# One binder against a formyltransferase surface, substitution by substitution

## The target surface

The target is phosphoribosylglycinamide formyltransferase 1 from a Pyrinomonadaceae bacterium, an enzyme of purine biosynthesis. The surface in question is built from four pieces that lie close together. One is the N-terminal stretch M1 to K5, with basic R2 and K5 beside greasy I3 and I4. The next is a short helix offering P7, L8, A11 and F12. Then comes a strand, I16 to I19, led in by R15. The last is a pair of helical segments carrying E85, Y89, I93, V96 and L97. Most of this patch is hydrophobic, with a few charges set around it.

Target sequence: MRIIKKPLLDAFAGRIINIHPALLPSFPGLNVQKKALEWGVKFSGCTVHFVDDTVDGGPIIVQAAVPVLDDDTPEKLAERILKEEWRIYTEAINLVLSGKYKIDGRRVIRTDG

The binder is a 79-residue miniprotein. Its strand 1 covers roughly positions 10 to 16, and its helix 1 includes positions 49 to 60.

Starting binder sequence: MSKSKEKIKKVAIVITSDVDEDGYVRVIFAALYEDGGTETYMVEVPDSEESEDKFMEILLNGTDIEKFRKNFKVKELNQ

Backbone model:
């Protein structure tokens, strides 16, 4: 949303993360589950990434893949993905708070194992 | 129980990309305290420029959980 403004980006550089219900770079933006089903992907998922001044473009911290089932609706797929979102956002928070990583270009590389 | 009296060492902010059914943006605020303790809160921010500006103002001016509680609905996310 529009809560991310330049003063916030400057004050919390490297500490703002977002979770998106797709395997970025695939399906950025809105209506992700409908787009994924219409495209016929067999795996979708969710992505946690750093927020910078671009839309959905910051370095990826962690992703979780979720199977797309033959009987999925957008709602069923979203619910299955949501379960993984809660798991991986926690992993990402712990990483950011620990500081045990480095950013090499677009790569987030964990430094303690 | 809140640890708002302890000094905060580091803060991570998680912004979800969805608005819930009631029109709120859910923002997860995670604090690491100087004593090594952590607390995680969900702050429900109405999807409006006024509410988003207020959230940002509070966050930039010391990140005090009680100020969030005065202005927004806050849920503690204890495991």
């Amino acid at each position: 949303m529009r809560i991310i403004k330049k003063p916030l980006l400057d004050a919390f550089a490297g500490r703002i993360i977002n979770i998106h219900p797709a395997l970025l770079p695939s399906f950025p933006g809105l209506n992700v589950q409908k787009k994924a089903l219409e495209w016929g992907v067999k795996f979708s998922g969710c992505t946690v990434h750093f927020v910078d001044d671009t839309v959905d473009g910051g370095p990826i911290i962690v992703q979780a893949a979720v199977p797309v089932l033959d009987d999925d609706t957008p709602e069923k797929l979203a619910e299955r993905i949501l379960k993984e979102e809660w798991r991986i956002y926690t992993e990402a928070i712990n990483l950011v708070l620990s500081g045990k990583y480095k950013i090499d270009g677009r790569r987030v590389i964990r430094t303690d194992g | 129980m809140s640890k708002s009296k302890e000094k905060i060492k580091k803060v991570a902010i998680v912004i979800t990309s969805d608005v819930d059914e009631d029109g709120y943006v859910r923002v997860i605020f995670a604090a690491l305290y100087e004593d090594g303790g952590t607390e995680t809160y969900m702050v429900e921010v109405p999807d409006s420029e006024e509410s988003e500006d207020k959230f940002m103002e509070i966050l930039l001016n010391g990140t005090d959980i009680e100020k969030f509680r005065k202005n927004f609905k806050v849920k503690e996310l204890n495991q």

Every structure and every outcome below is a model's computed opinion of the interface, not a laboratory measurement. For the starting design, the model finds no arrangement of the two chains that it trusts, so its contacts cannot be read. Each variant is compared with the template, the best design so far; a substitution enters the template only when the text says so.

## Strand 1, strand 2, helix 1 and the 63 loop

The first variant carries I to E at position 13, in the binder's strand 1, and T to M at position 63, in a loop. Neither old residue has a dependable contact in the template. Predicted binding is reduced, and the template stays as it was. The variant has no trustworthy pose either. An acid replacing a greasy side chain may suit a hydrophobic surface poorly, but the two changes are not separated.

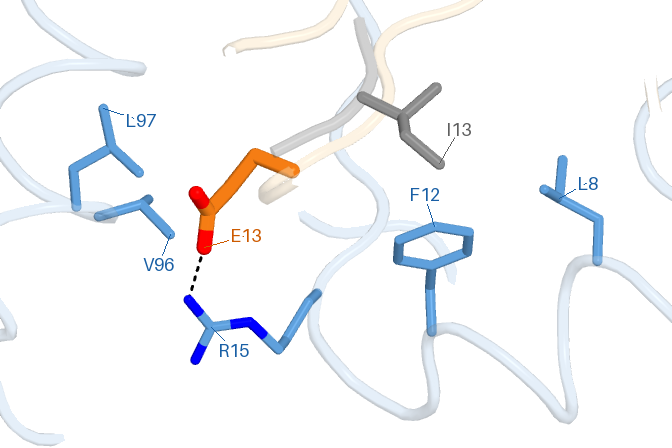
Close-up of I13E with target residues L8, F12, R15, V96 and L97; the old side chain is gray, the new one orange and the target's residues blue. Here and below, any dashes link polar atoms that lie close in one sampled model; only those that persist from model to model count as bonds in the text.

The next variant changes R to V at position 26, in strand 2, and D to E at position 53, in helix 1. Again the template gives no reliable contacts for either. The pair is predicted to weaken binding and is not kept. One substitution removes a positive charge, while the other keeps a negative charge on a longer side chain. With no settled pose, nothing shows which matters.

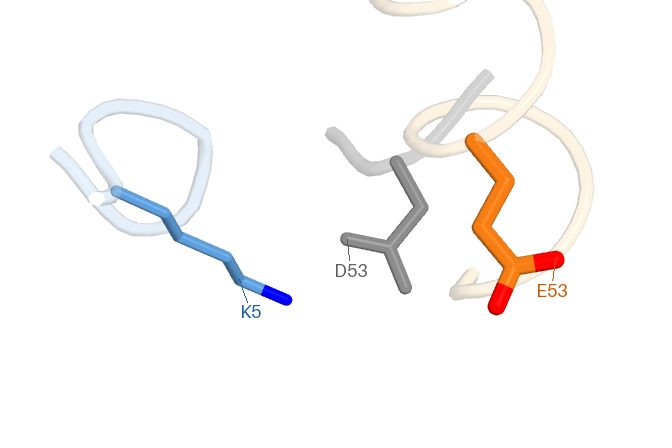
Close-up of D53E, with target residue K5 drawn.

Now V becomes L at position 11, in strand 1, and E becomes M at position 52, in helix 1. What the old residues touch is still unknown. The model predicts a loss, so the template is unchanged. Both new side chains are hydrophobic, yet that does not help here, and the missing pose leaves the result unexplained.

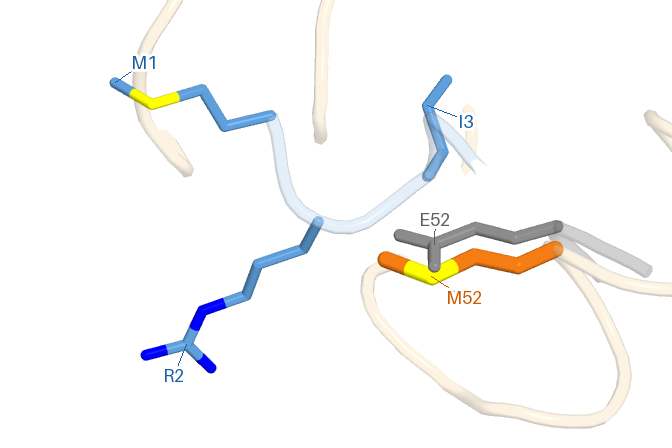
Close-up of E52M, with target residues M1, R2 and I3 drawn.

Position 63 returns on its own, with T to V in the loop. The threonine has no readable contact. Predicted binding is essentially unchanged, and the substitution is not carried forward. Valine is close to threonine in size but lacks the hydroxyl, so that hydroxyl probably contributes little.

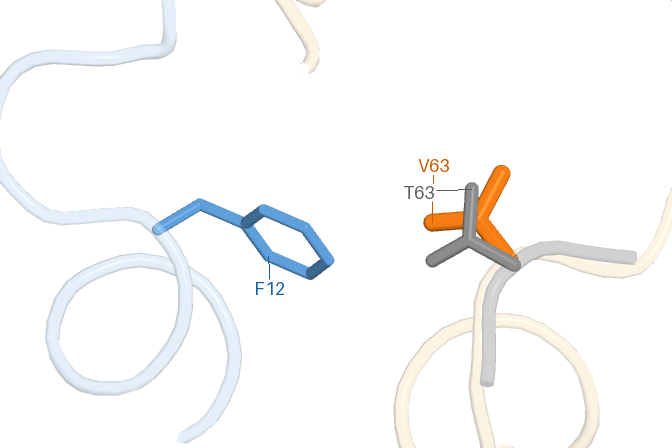
Close-up of T63V, with target residue F12 drawn.

Position 13 also returns alone, this time as I to N, again from a template without dependable contacts. The change is predicted to be damaging, and isoleucine stays. No reliable pose appears. Asparagine is polar where isoleucine is greasy, and the likely inference is that this position prefers a hydrophobic side chain.

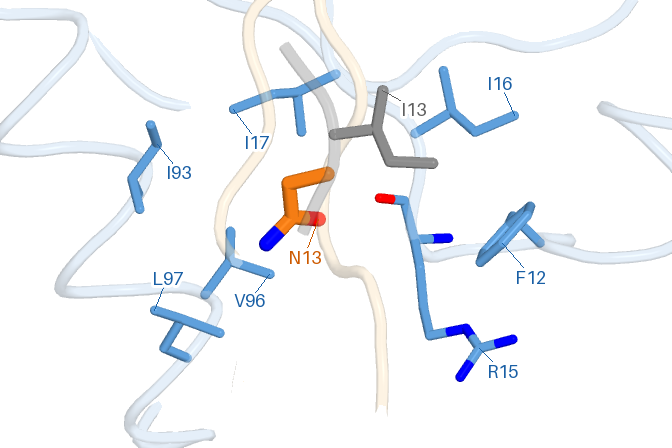
Close-up of I13N, with target residues F12, R15, I16, I17, I93, V96 and L97 drawn.

## Positions 10 and 12 of strand 1

This variant changes K to M at position 10 and A to V at position 12, both in strand 1. Neither lysine nor alanine has a contact that can be trusted in the template. Predicted binding is improved, and both substitutions enter the template. The model now settles on a pose. M10 lies against the target's R15 and L97, while V12 meets I17, V96 and L97. More hydrophobic surface facing a greasy patch is a plausible reason, though the two are never tested apart.

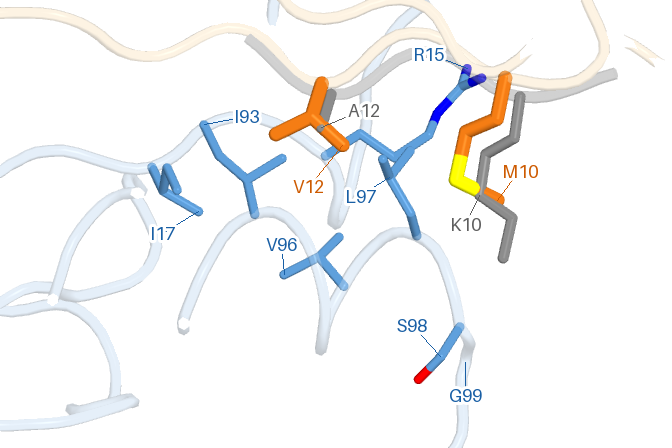
Close-up of K10M and A12V, with target residues R15, I17, I93, V96, L97, S98 and G99 drawn.

## The 48 loop and helix 1

With a pose in hand, old contacts can be described. The variant puts S to Y at position 48, in the loop before helix 1, and E to Q at position 52, in the helix. S48 only grazes the target's R2, whereas E52 rests on R2 and I3 and forms a salt bridge with R2. The pair is predicted to be tolerated, with no clear change, and the template keeps S48 and E52. Y48 finds no steady partner, and Q52 keeps I3 but loses the salt bridge, as expected for a side chain without charge. That bridge seems to be worth little in the prediction.

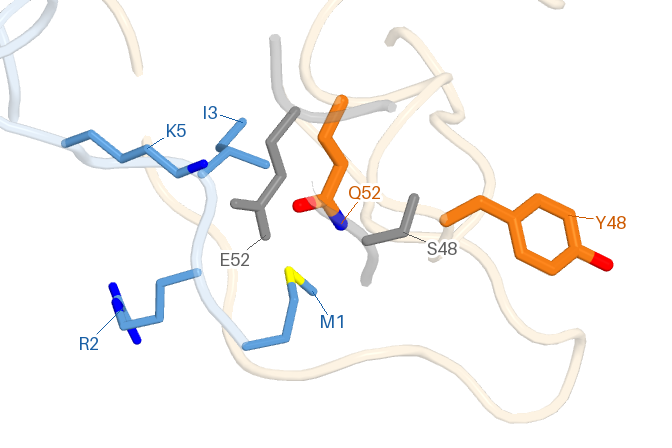
Close-up of S48Y and E52Q, with target residues M1, R2, I3 and K5 drawn.

## Strand 1 and the loop that follows it

Here V becomes L at position 14, in strand 1, and D becomes R at position 18, in the following loop. V14 sits against the target's I17 and I93; D18 has no steady contact. The pair is predicted to strengthen binding, and both substitutions join the template. L14 keeps its two partners and adds Y89, while R18 reaches P21 and forms a salt bridge with E85. Elsewhere, the binder's L60 lets go of F12. A larger greasy side chain and a charge opposite to E85 both make sense, but their shares cannot be divided.

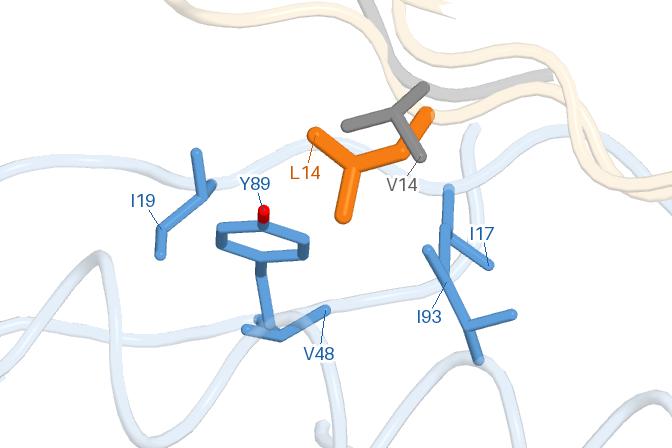
Close-up of V14L, with target residues I17, I19, V48, Y89 and I93 drawn.

The same two positions change again, L to R at 14 and R to K at 18. The residues being replaced are the ones just described, with L14 on I17, Y89 and I93, and R18 on P21 and E85. A large predicted loss follows, and the template is retained. The trusted pose disappears altogether. Lysine keeps the positive charge at 18, so the charge placed among hydrophobic residues at 14 is the likelier problem, though this remains an inference from a paired change.

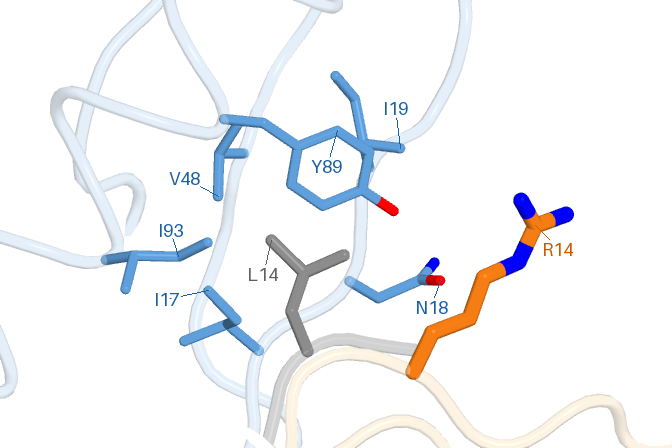
Close-up of L14R, with target residues I17, N18, I19, V48, Y89 and I93 drawn.

## Strand 2, helix 1 and the chain's end

L to M at position 32, in strand 2, is joined by E to D at position 52, in helix 1. L32 makes only slight contact with the target's L97, and E52 has its contacts with R2 and I3, including the salt bridge. Predicted binding does not move, and neither substitution is kept. M32 still touches L97 lightly. D52 holds on to I3 but not to R2, perhaps because its side chain is shorter. Once more the bridge is lost at no visible cost.

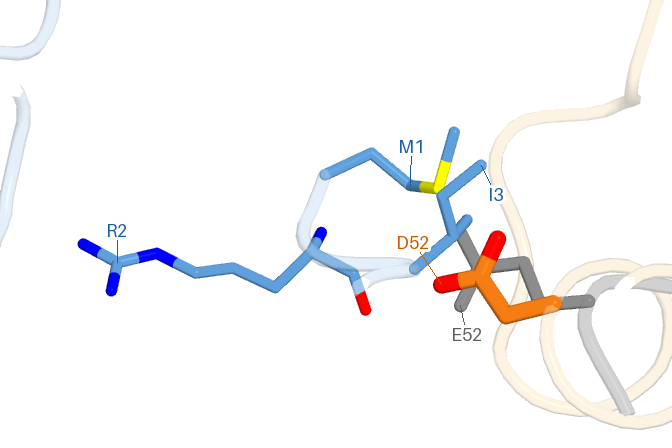
Close-up of E52D, with target residues M1, R2 and I3 drawn.

The following variant has V to P at position 11, in strand 1, and Q to R at position 79, at the chain's end. V11 lies on the target's F12, and Q79 just reaches T90. The outcome is a predicted loss, so both old residues stay. No dependable pose survives. Proline fits poorly inside a strand, which makes it the natural suspect, but Q79R is not ruled out.

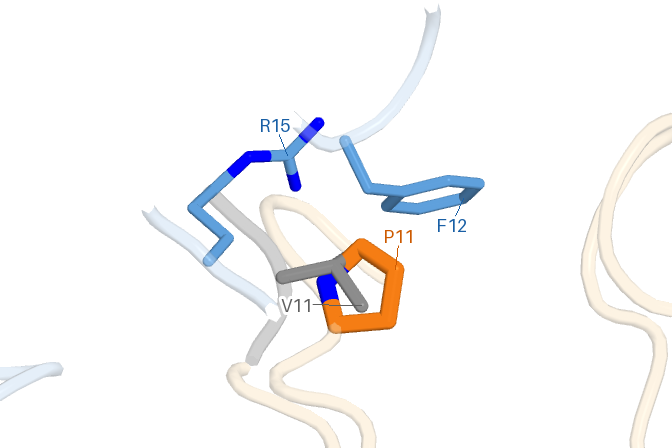
Close-up of V11P, with target residues F12 and R15 drawn.

## The 17 loop and strand 2

Next come S to G at position 17, in the loop after strand 1, and A to P at position 30, in strand 2. The side chain of S17 hydrogen-bonds to N18 and to the backbone of I19, and its own backbone pairs with that of I19. A30 has only faint contact with I93 and L97. The combination is predicted to be severely damaging and is dropped. The pose is lost. Glycine removes the side-chain bonds and proline tends to disrupt strands, so either could be responsible.

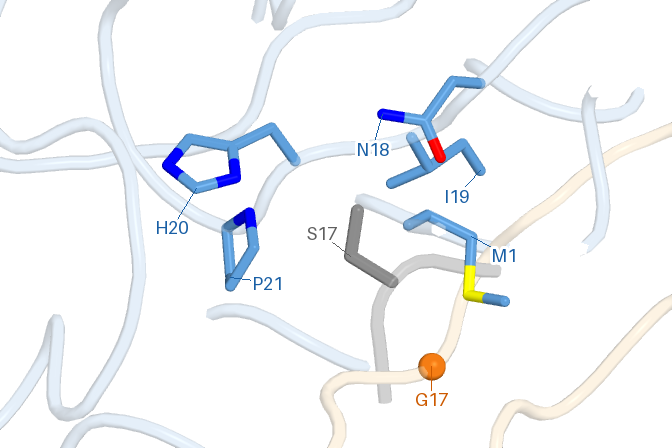
Close-up of S17G, with target residues M1, N18, I19, H20 and P21 drawn.

## The middle of strand 1

Position 13 is changed alone, from I to F. I13 rests on the target's F12, and its backbone pairs with R15 and I17. Predicted binding is reduced, and isoleucine remains. Yet F13 touches more than before: L8, F12 and I16, with the backbone pairing intact. Meanwhile I28 loses Y89, M56 loses K5 and L59 loses L8. The bulkier ring may disturb its neighbors more than it gains.

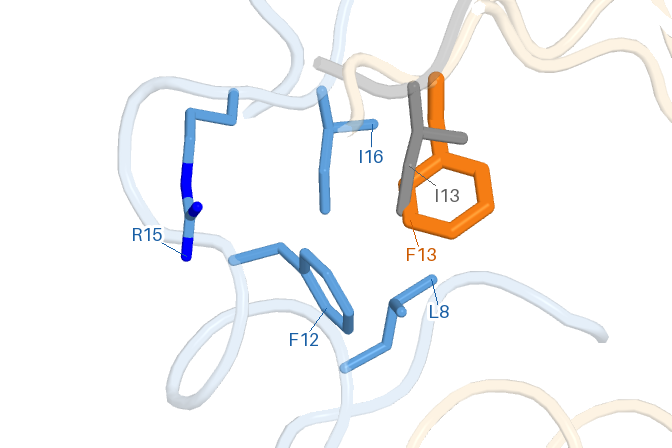
Close-up of I13F, with target residues L8, F12, R15 and I16 drawn.

Two neighbors then change together, I to L at position 13 and L to I at position 14. I13 has the contacts just given, and L14 sits on I17, Y89 and I93. This too is predicted to weaken binding, and the template does not change. L13 gains L8 and I16, and I14 keeps all three of its partners. Elsewhere, L60 trades P7 for F12, while I28 loses Y89 and M56 loses K5. The side chains differ only in shape, so fit is the probable issue, at one position or both.

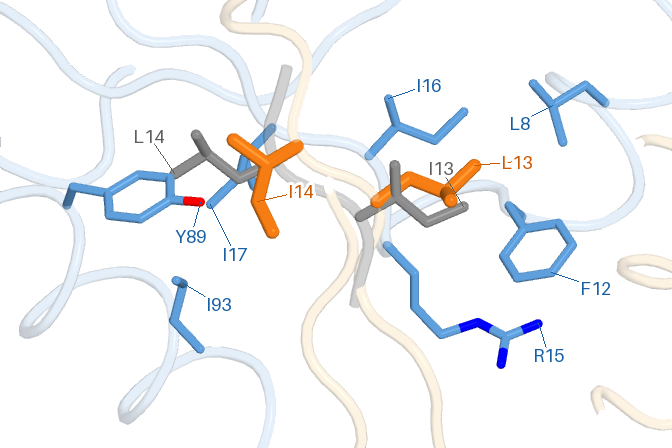
Close-up of I13L and L14I, with target residues L8, F12, R15, I16, I17, Y89 and I93 drawn.

V to L at position 12 is paired with M to Y at position 56, in helix 1. V12 meets I17, V96 and L97; M56 lies on K5 and L8. The model scores the pair as a loss, and neither is adopted. L12 gives up I17 for R15. Y56 touches I3, K5, P7 and L8, and its side chain hydrogen-bonds to the backbones of I3 and K5. The added contacts do not explain the loss; the extra size at 12 could, but that is untested.

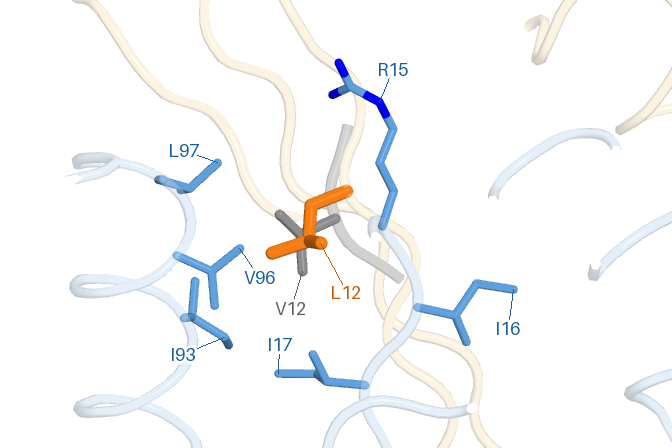
Close-up of V12L, with target residues R15, I16, I17, I93, V96 and L97 drawn.

## Helix 1 and the loop before it

Position 56 is now tried alone, as M to E. The methionine still rests on the target's K5 and L8. Predicted binding is improved, and E56 enters the template. It touches the same two residues. An acid near basic K5 is a reasonable explanation, although no salt bridge between them appears.

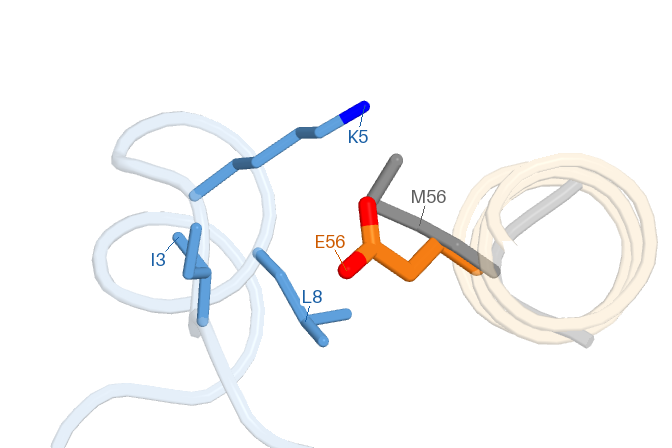
Close-up of M56E, with target residues I3, K5 and L8 drawn.

S to D at position 48 comes with E to Y at position 52. In this template S48 has no steady contact, and E52 has only a light one with R2. The pair is predicted to be advantageous and is carried forward. D48 still touches nothing steadily, whereas Y52 lies on M1, R2 and I3. Nearby, E49 gains a salt bridge with K5, F55 reaches L8 and E56 reaches P7. The broad aromatic side chain of Y52 probably helps, but D48 cannot be excluded.

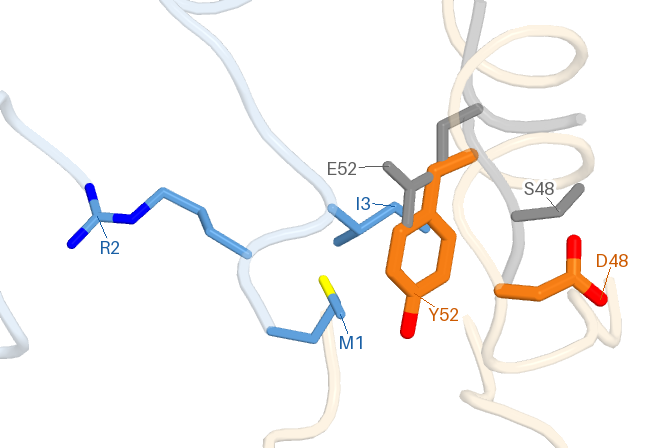
Close-up of S48D and E52Y, with target residues M1, R2 and I3 drawn.

## The end of strand 1

T changes to D at position 16, the last residue of strand 1, where threonine sits against the target's I19. Binding is predicted to improve, and D16 is kept. The contacts do not say why. D16 still meets I19, but it lies near E85, which has the same charge, and S17 loses its hydrogen bonds to N18 and I19. The gain is best left unexplained.

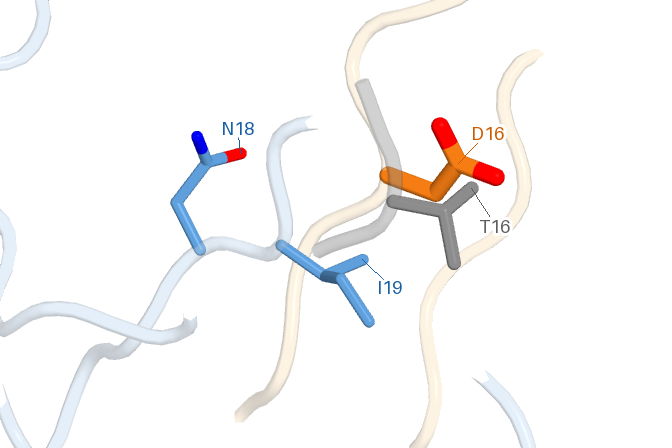
Close-up of T16D, with target residues N18 and I19 drawn.

## The final design

This last template is the best design overall, and its predicted binding is far better than that of the start. It carries K10M, A12V, V14L, T16D, D18R, S48D, E52Y and M56E, and the model is confident of its pose.

Final binder sequence: MSKSKEKIKMVVILIDSRVDEDGYVRVIFAALYEDGGTETYMVEVPDDEESYDKFEEILLNGTDIEKFRKNFKVKELNQ

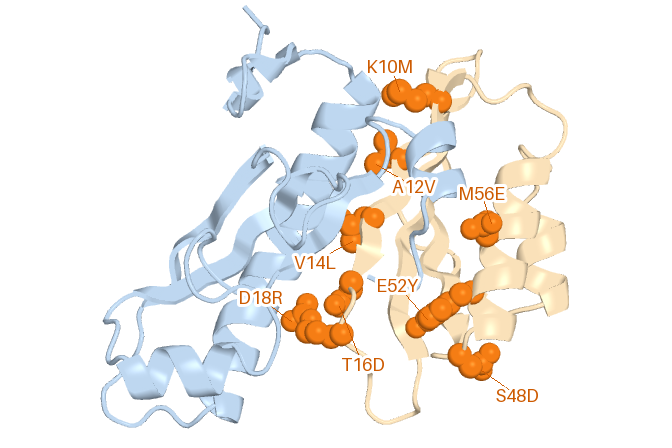
The whole final complex, with the target pale blue, the binder pale orange and the side chains that differ from the start shown as orange spheres.

## What this target wants from a binder

The predictions favor a hydrophobic strand laid along the target's I16 to I19 strand, with its backbone paired to R15, I17 and I19. Binder positions 10, 12, 13 and 14 carry much of it. M10 and V12 arrive together and cover R15, I17, V96 and L97. Position 13 favors isoleucine: asparagine and phenylalanine each lose alone, and glutamate and leucine lose in pairs. Position 14 favors leucine, although each of its changes comes with another.

Helix 1 covers the N-terminal stretch and the short helix. The predictions favor hydrophobic F55, L59 and L60 near L8, with acids close to R2 and K5: E49 and D53 form salt bridges there, and E56 beats methionine in a clean comparison. At position 52, tyrosine is favored, with the caveat that D48 came with it. Losing the glutamate's salt bridge at 52 costs nothing visible in two paired variants. Around E85, R18 offers a matching opposite charge, while the benefit of D16 is clear in the prediction but not in the contacts.

What the predictions disfavor is polarity at position 13 and, less certainly, a charge at position 14. Proline in strand 1 or 2 appears only in losing pairs, so it is a risk rather than a proven fault. The broader lesson is that counting contacts is not enough: larger side chains at 13 touch more of the target and are still predicted to bind less well.